# Editing a minibinder against an FMN reductase-like protein

The target is an NADPH-dependent FMN reductase-like domain-containing protein from Thermodesulfobacteriota.

Target sequence: MSKRIVIVHGAPRKKGNTRAVTRLAAEAARREGAVVTEIDVTKLAFSTPGCIGCAQCQQSDTYECTLGDELARSVATLAEYDVIVFSTPLYWWSYSAQLKMFIDRMYSLCKFSDEEGIRSVVSGKTLALIATAGGPMQDNLEVLESQLRNPAAMLGCSFASCLFPDVRMEAGDLKNDPLAAERAQAFGRLLAS

Starting binder: MSYISIQLSKEELKKKAKELYEFAKKEGFKVEVPLSEDKVVEVKSKEELLELAKDGRIRIYLN

The predicted pose of the binder on its target:
């Protein structure tokens, strides 16, 4: 069976470097036979940004935020995929605000119990990060990376990342850097394998 | 400093280490394990990967 990959686009600029290298990874994964679906977080409707802490998702038998907006439904679809890719620029040591809003709703993908600990509907899947930054890996991109790596472990997921530090170019030009292009394409092949 | 970073649980490492090493070998990539902040060791076999990556952290480098 082909790998089912979802890319959750957190970058607000459609023509920026993050989306450009993410497209290269997606194209490479498709060439390897993966089915790639894309979610643009910036286009999702929501009644309130992020999670409101109501814990209603913990009282239900489903793995879905009970707010019932498009954001909630999109997060719930993550359970349908083998690989879940988050794509974001580094904004102030973290995800874009748009992506963080989506990530906050992932609380609904778990049930927390004193008896059993954490049950996760995404257990066994791969969570992946593609991120770009003007700054370095150390004390910068690695801080962002840890914010997904740590939850991936709690969720019972494998984690992989492809990080692009020291980006000086604008308007999507990173895809024309041969090293960046090969790195993105190799990542796509890895995710599809 | 161009690598793909991977984090696996102990159980996932047992299940996936051989596949991961074979992917890297097929692609012509180096596989390394960070043992500390300053110490990284190149892995020469899938058995060695299981031995060294006790915290589940793996790096795959383009050569």
């Amino acid at each position: 069976m082909s790998k089912r990959i979802v890319i959750v686009h957190g970058a607000p600029r459609k023509k920026g470097n993050t989306r450009a290298v993410t497209r290269l990874a997606a194209e490479a994964a498709r060439r390897e036979g993966a089915v790639v679906t894309e979610i643009d977080v910036t286009k999702l409707a929501f009644s309130t940004p992020g999670c409101i802490g109501c814990a209603q998702c913990q009282q239900s038998d489903t793995y879905e935020c009970t707010l019932g907006d498009e954001l909630a439904r999109s997060v719930a679809t993550l359970a349908e995929y083998d690989v879940i890719v988050f794509s974001t620029p580094l904004y102030w040591w973290s995800y874009s605000a748009q992506l963080k809003m989506f990530i906050d709703r992932m609380y609904s993908l778990c049930k927390f119990s004193d008896e059993e600990g954490i049950r996760s509907v995404v257990s066994g899947k791969t969570l992946a990060l593609i991120a770009t930054a003007g700054g370095p890996m150390q004390d910068n991109l690695e801080v962002l990376e840890s914010q997904l790596r740590n939850p991936a472990a709690m969720l019972g997921c494998s984690f992989a990342s492809c990080l692009f530090p020291d980006v000086r170019m604008e308007a999507g030009d990173l895809k024309n850097d041969p090293l960046a292009a090969e790195r993105a394409q190799a990542f796509g092949r890895l995710l599809a394998s | 400093m161009s690598y793909i970073s991977i984090q696996l649980s102990k159980e996932e490492l047992k299940k996936k280490a051989k596949e991961l090493y074979e992917f890297a070998k097929k692609e012509g990539f180096k596989v390394e394990v960070p043992l500390s902040e300053d110490k990284v060791v190149e892995v020469k076999s899938k058995e060695e990967l299981l031995e060294l990556a006790k915290d589940g952290r793996i790096r795959i480098y383009l050569n």

Every structure and outcome here is computed, so read them as plausible estimates rather than measurements.

## Round 1: F to L at position 23

Changing F to L at position 23 is disfavored by the calculation, and the starting design remains the baseline. F23 sits on the binder's first helix and rests against the target's helical residues R189 and L190. With leucine, the binder cannot be placed reliably on the target. An aromatic ring can cover both a leucine and the long stem of an arginine, and the smaller side chain probably covers too little.

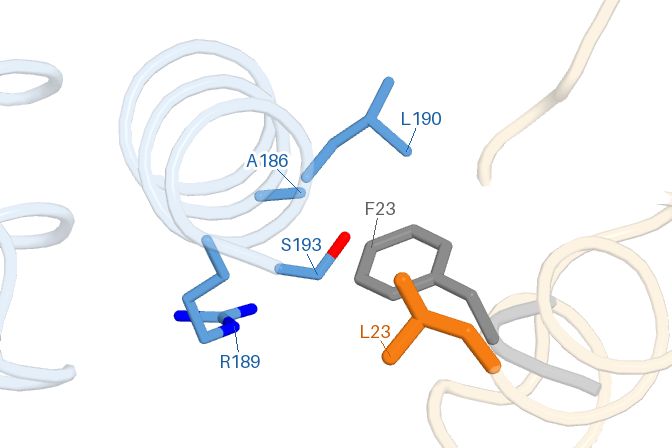
F to L at position 23, with the old side chain in gray, the new one in orange, and target residues A186, R189, L190 and S193 in blue. Dashes in these pictures mark polar contacts in a single prediction; only those that persist from model to model count as bonds in the text.

## Round 2: I to L at position 4

The calculation is indifferent to I to L at position 4, so isoleucine stays. From the binder's first strand, I4 reaches a hydrophobic patch formed by the target's A186, F187 and L190. Leucine keeps the first two and touches C162 in place of L190, apparently an even trade between nonpolar side chains of equal size.

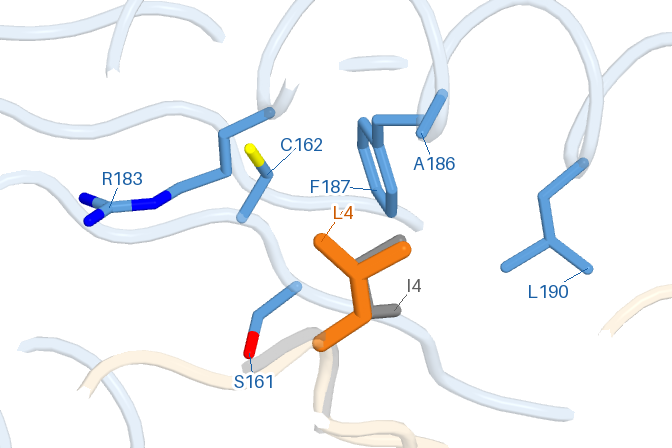
I to L at position 4, near target residues C162, A186, F187 and L190.

## Round 3: Q to Y at position 7

Q to Y at position 7 is favored and becomes the new baseline. The glutamine, on the binder's first strand, lies against the target's R149 and F159 and shares a backbone hydrogen bond with F159. Tyrosine preserves all of this while adding packing and a hydrogen bond with the target's E145, which loses its bond to binder S5. The benefit likely comes from combining a broad ring for packing with a hydroxyl that can donate to a carboxylate.

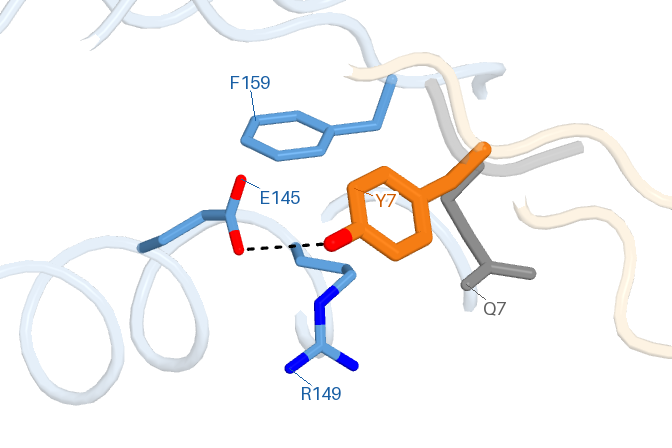
Q to Y at position 7, with target residues E145, R149 and F159.

## Round 4: F to K at position 23

The calculation strongly disfavors F to K at position 23, and the edit is dropped. Phenylalanine leans on the target's R189 and L190, whereas the lysine design has no dependable predicted pose. A plausible reason is that lysine both removes the aromatic surface and brings a positive charge toward an arginine.

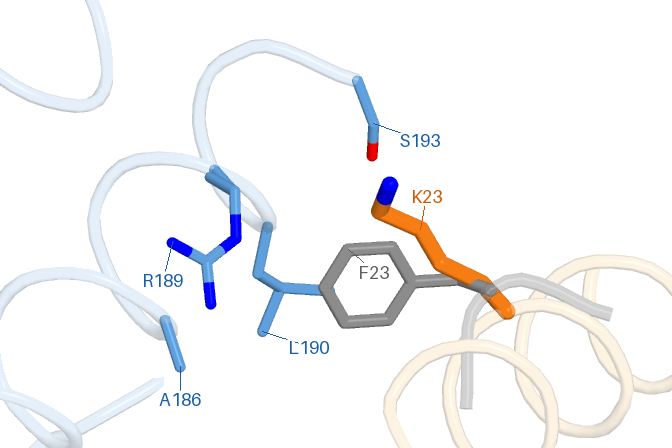
F to K at position 23, beside target residues A186, R189, L190 and S193.

## Round 5: L to W at position 62

L to W at position 62 is disfavored, leaving the baseline as it is. In that baseline, this binder loop leucine nestles against the target's E182, R183 and A186. Tryptophan touches only R183 despite its size, which suggests that the rigid ring cannot follow the helix surface as leucine does.

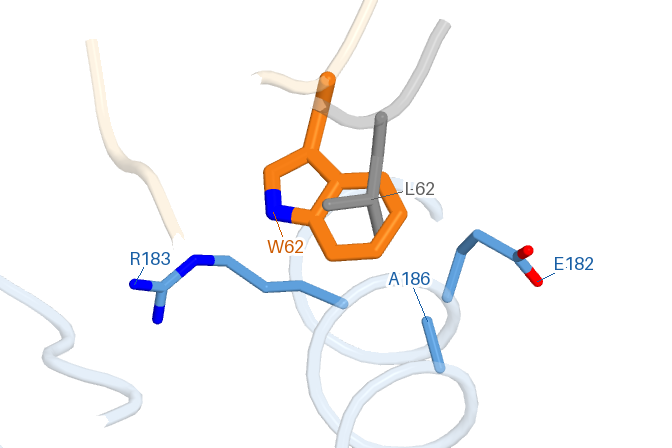
L to W at position 62, with target residues E182, R183 and A186.

## Round 6: L to K at position 20

Swapping L to K at position 20 is disfavored by the calculation, so leucine is retained. L20, on the binder's first helix, only grazes the target's L190, and lysine makes fuller contact with it. Elsewhere, binder E12 exchanges packing against the target's S158 for a hydrogen bond. These contacts do not explain the setback, though a charge replacing a nonpolar side chain may unsettle the binder's own packing.

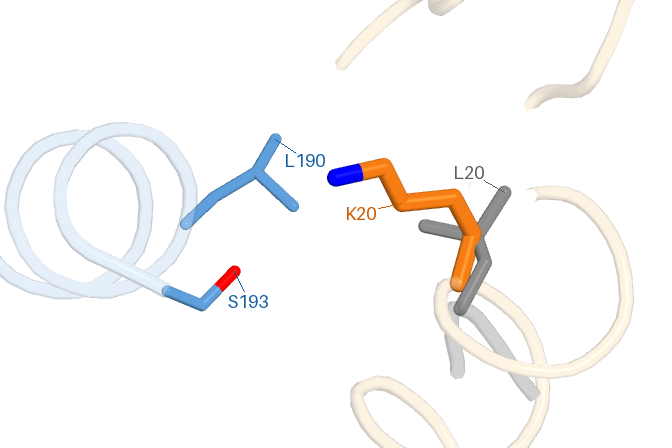
L to K at position 20, near target residues L190 and S193.

## Round 7: I to F at position 6

The calculation disfavors I to F at position 6, and the baseline stands. I6, on the binder's first strand, contacts the target's L190. Phenylalanine reaches the target's A160 as well, and binder I4 picks up a contact with L190. More contact does not help here, perhaps because the ring is awkward to accommodate between the target's strand and helix.

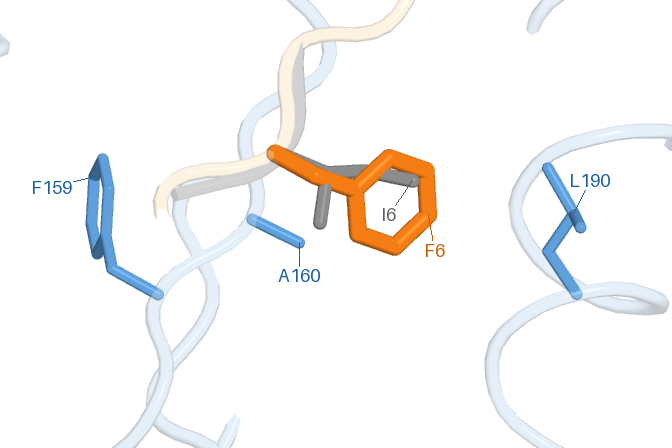
I to F at position 6, among target residues F159, A160 and L190.

## Round 8: I to F at position 4

I to F at position 4 comes out about even and is not adopted. In the current baseline, I4 touches the target's A186 and F187, and phenylalanine extends that reach to C162, R183 and L190. Its neighbors lose out: binder I6 leaves L190, and binder Y7 gives up both its packing and its hydrogen bond with the target's E145. The gains and losses seem to cancel.

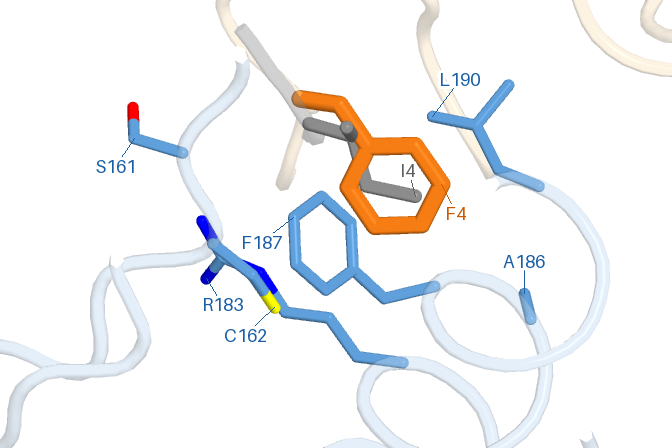
I to F at position 4, with target residues C162, R183, A186, F187 and L190.

## Round 9: F to W at position 23

Changing F to W at position 23 is neither favored nor disfavored, so phenylalanine remains. Tryptophan covers the same target residues, R189 and L190, and binder E27 gains packing against R189. Set beside leucine and lysine, this suggests that the position needs an aromatic face, with little to gain from a bigger one.

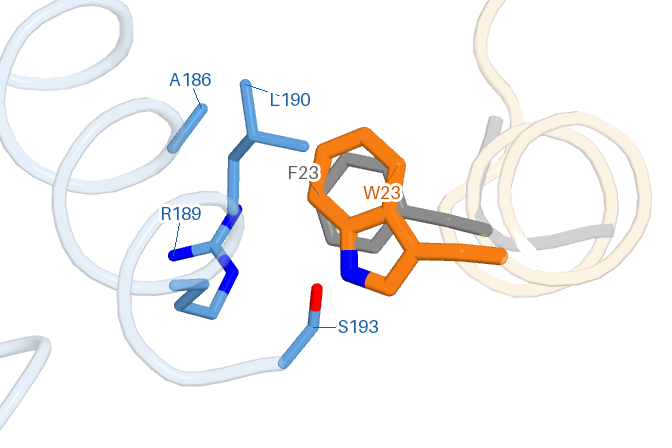
F to W at position 23, alongside target residues A186, R189, L190 and S193.

## Round 10: S to N at position 2

The calculation favors S to N at position 2, which joins Y7 in the baseline. Serine, in the binder's opening loop, lies against the target's R183 and hydrogen bonds to it. Asparagine keeps the bond without the packing, while binder M1 gains a contact with the target's P165. The longer amide may meet the arginine at a better angle, but the contacts do not settle the cause.

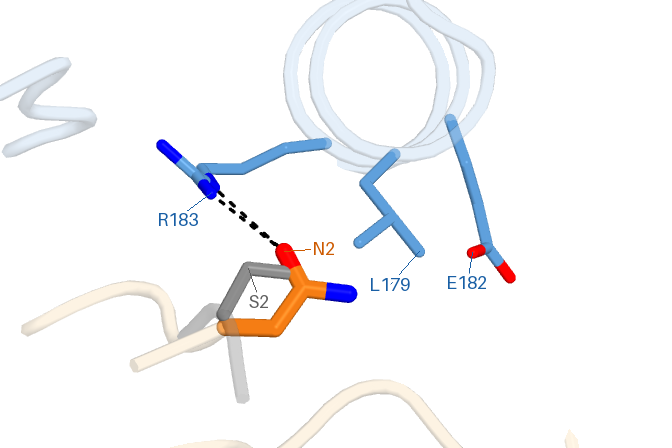
S to N at position 2, near target residues L179, E182 and R183.

## Round 11: L to H at position 62

L to H at position 62 is disfavored and set aside. Like leucine, histidine touches the target's E182 and R183, but it contacts L179 in place of A186. Binder M1 also loses its packing with the target's M137 and P165 and its backbone hydrogen bond to R183. Both histidine and tryptophan give up A186, so leucine's fit against that small nonpolar residue may be what matters.

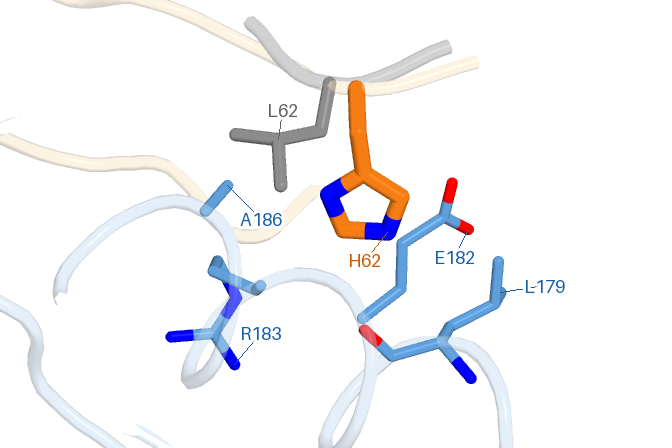
L to H at position 62, with target residues L179, E182, R183 and A186.

## Round 12: E to A at position 27

With E to A at position 27, the design is disfavored, and glutamate stays. E27 extends from the binder's first helix to lie along the target's R189 and form a salt bridge with it. Alanine, short and uncharged, makes no lasting contact with the target. Losing that pairing is the likely cost.

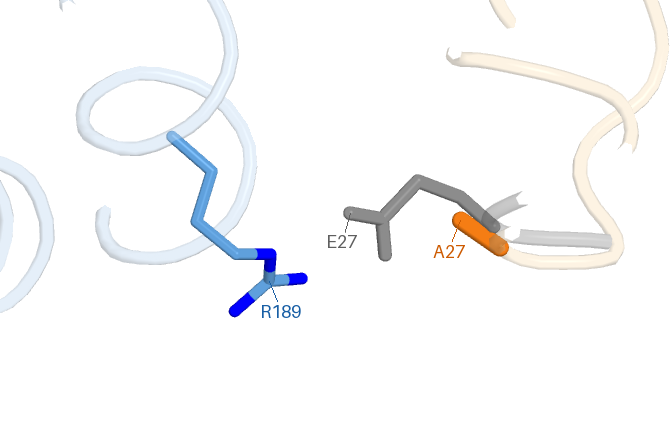
E to A at position 27, next to target residue R189.

## Round 13: Y to D at position 7

Y to D at position 7 is heavily disfavored by the calculation, so the baseline keeps tyrosine. Aspartate retains the contacts with the target's R149 and F159, including the backbone bond, and even forms a salt bridge with R149. However, both interactions with the target's E145 disappear, and binder R57 ends up near the similarly positive R149. Binder M1 also leaves the target's P165, and binder K16 loses its hydrogen bond to the target's S158.

One salt bridge apparently cannot replace the ring and its hydroxyl. A negative charge may also be unwelcome so near E145.

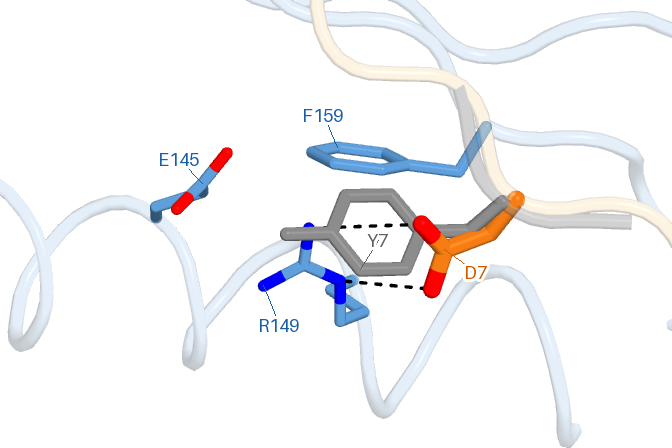
Y to D at position 7, among target residues E145, R149 and F159.

## Round 14: E to A at position 32

E to A at position 32 is favored and enters the baseline. The position lies on the binder's second strand, where neither side chain makes a consistent contact with the target. Elsewhere, binder N2 gains a hydrogen bond to the backbone of the target's L179, while binder M1 loses its contacts with the target's M137, P165 and R183. The effect is presumably indirect, and these shifts do not clearly account for it.

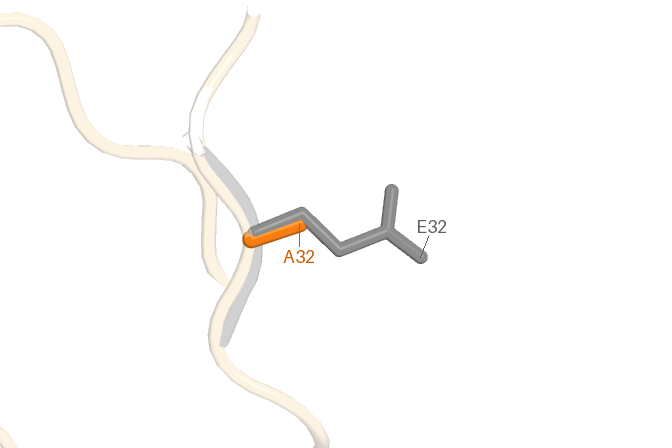
E to A at position 32, with no target residue close enough to show.

## Round 15: V to A at position 43

The calculation is neutral on V to A at position 43, and valine is kept. Neither residue holds a contact with the target from this binder loop. The backbone of binder S9 gains a hydrogen bond to the target's S158. Meanwhile, binder N2 and E12 lose their bonds to the target's backbone at L179 and S158, respectively, and binder Y7 loses its packing with the target's E145. The reshuffling brings no clear net change.

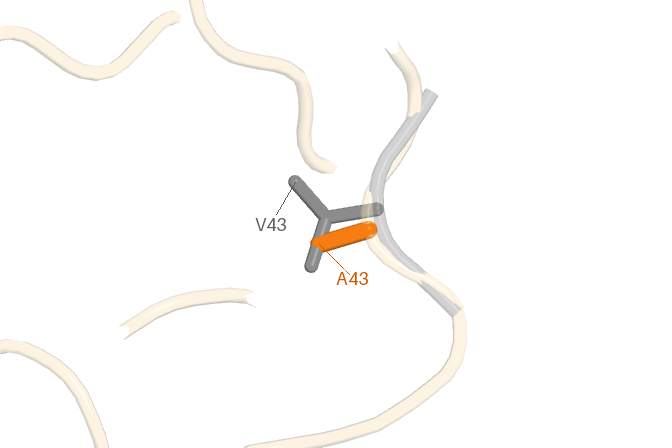
V to A at position 43, with no target residue within drawing range.

## The resulting design

The best design carries three edits: Q to Y at position 7, S to N at position 2, and E to A at position 32. The calculation strongly favors it over the start and predicts its interface with confidence.

Final binder: MNYISIYLSKEELKKKAKELYEFAKKEGFKVAVPLSEDKVVEVKSKEELLELAKDGRIRIYLN

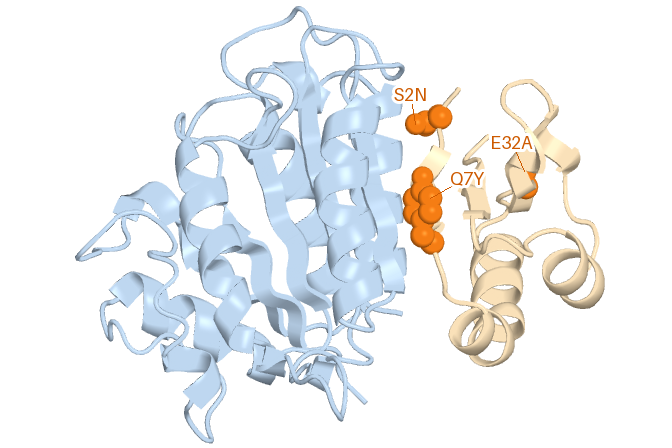
The whole final complex, with the target in pale blue, the binder in pale orange, and side chains that differ from the start as orange spheres.

## What this target wants from a binder

The predictions favor a binder that pairs a strand with the target's strand and covers the neighboring helix. Binder S5 and Y7 supply the backbone hydrogen bonds, to the target's S161 and F159. Tyrosine is the best residue tried at position 7, where it packs against the target's E145, R149 and F159 and hydrogen bonds to E145. Binder E12 and K16 add modelled hydrogen bonds at the target's S158, though no edit tests them.

Along the target's helix, the predictions favor an aromatic residue, F or W, at binder position 23 to cover R189 and L190, with glutamate at 27 to pair with R189. Position 4 accepts I, L or F against the target's A186 and F187. Isoleucine is preferred at position 6 against L190, leucine at 62 against E182, R183 and A186, and asparagine at 2 for bonding to R183. Away from the interface, alanine is favored over glutamate at 32, for unclear reasons.

The predictions argue against replacing the binder's ring at 23 with leucine and especially lysine, putting aspartate at 7 or lysine at 20, and removing the salt bridge at 27. They also disfavor the rings tried at 6 and 62. On this surface, a side chain's fit appears to matter more than its size or how many residues it touches.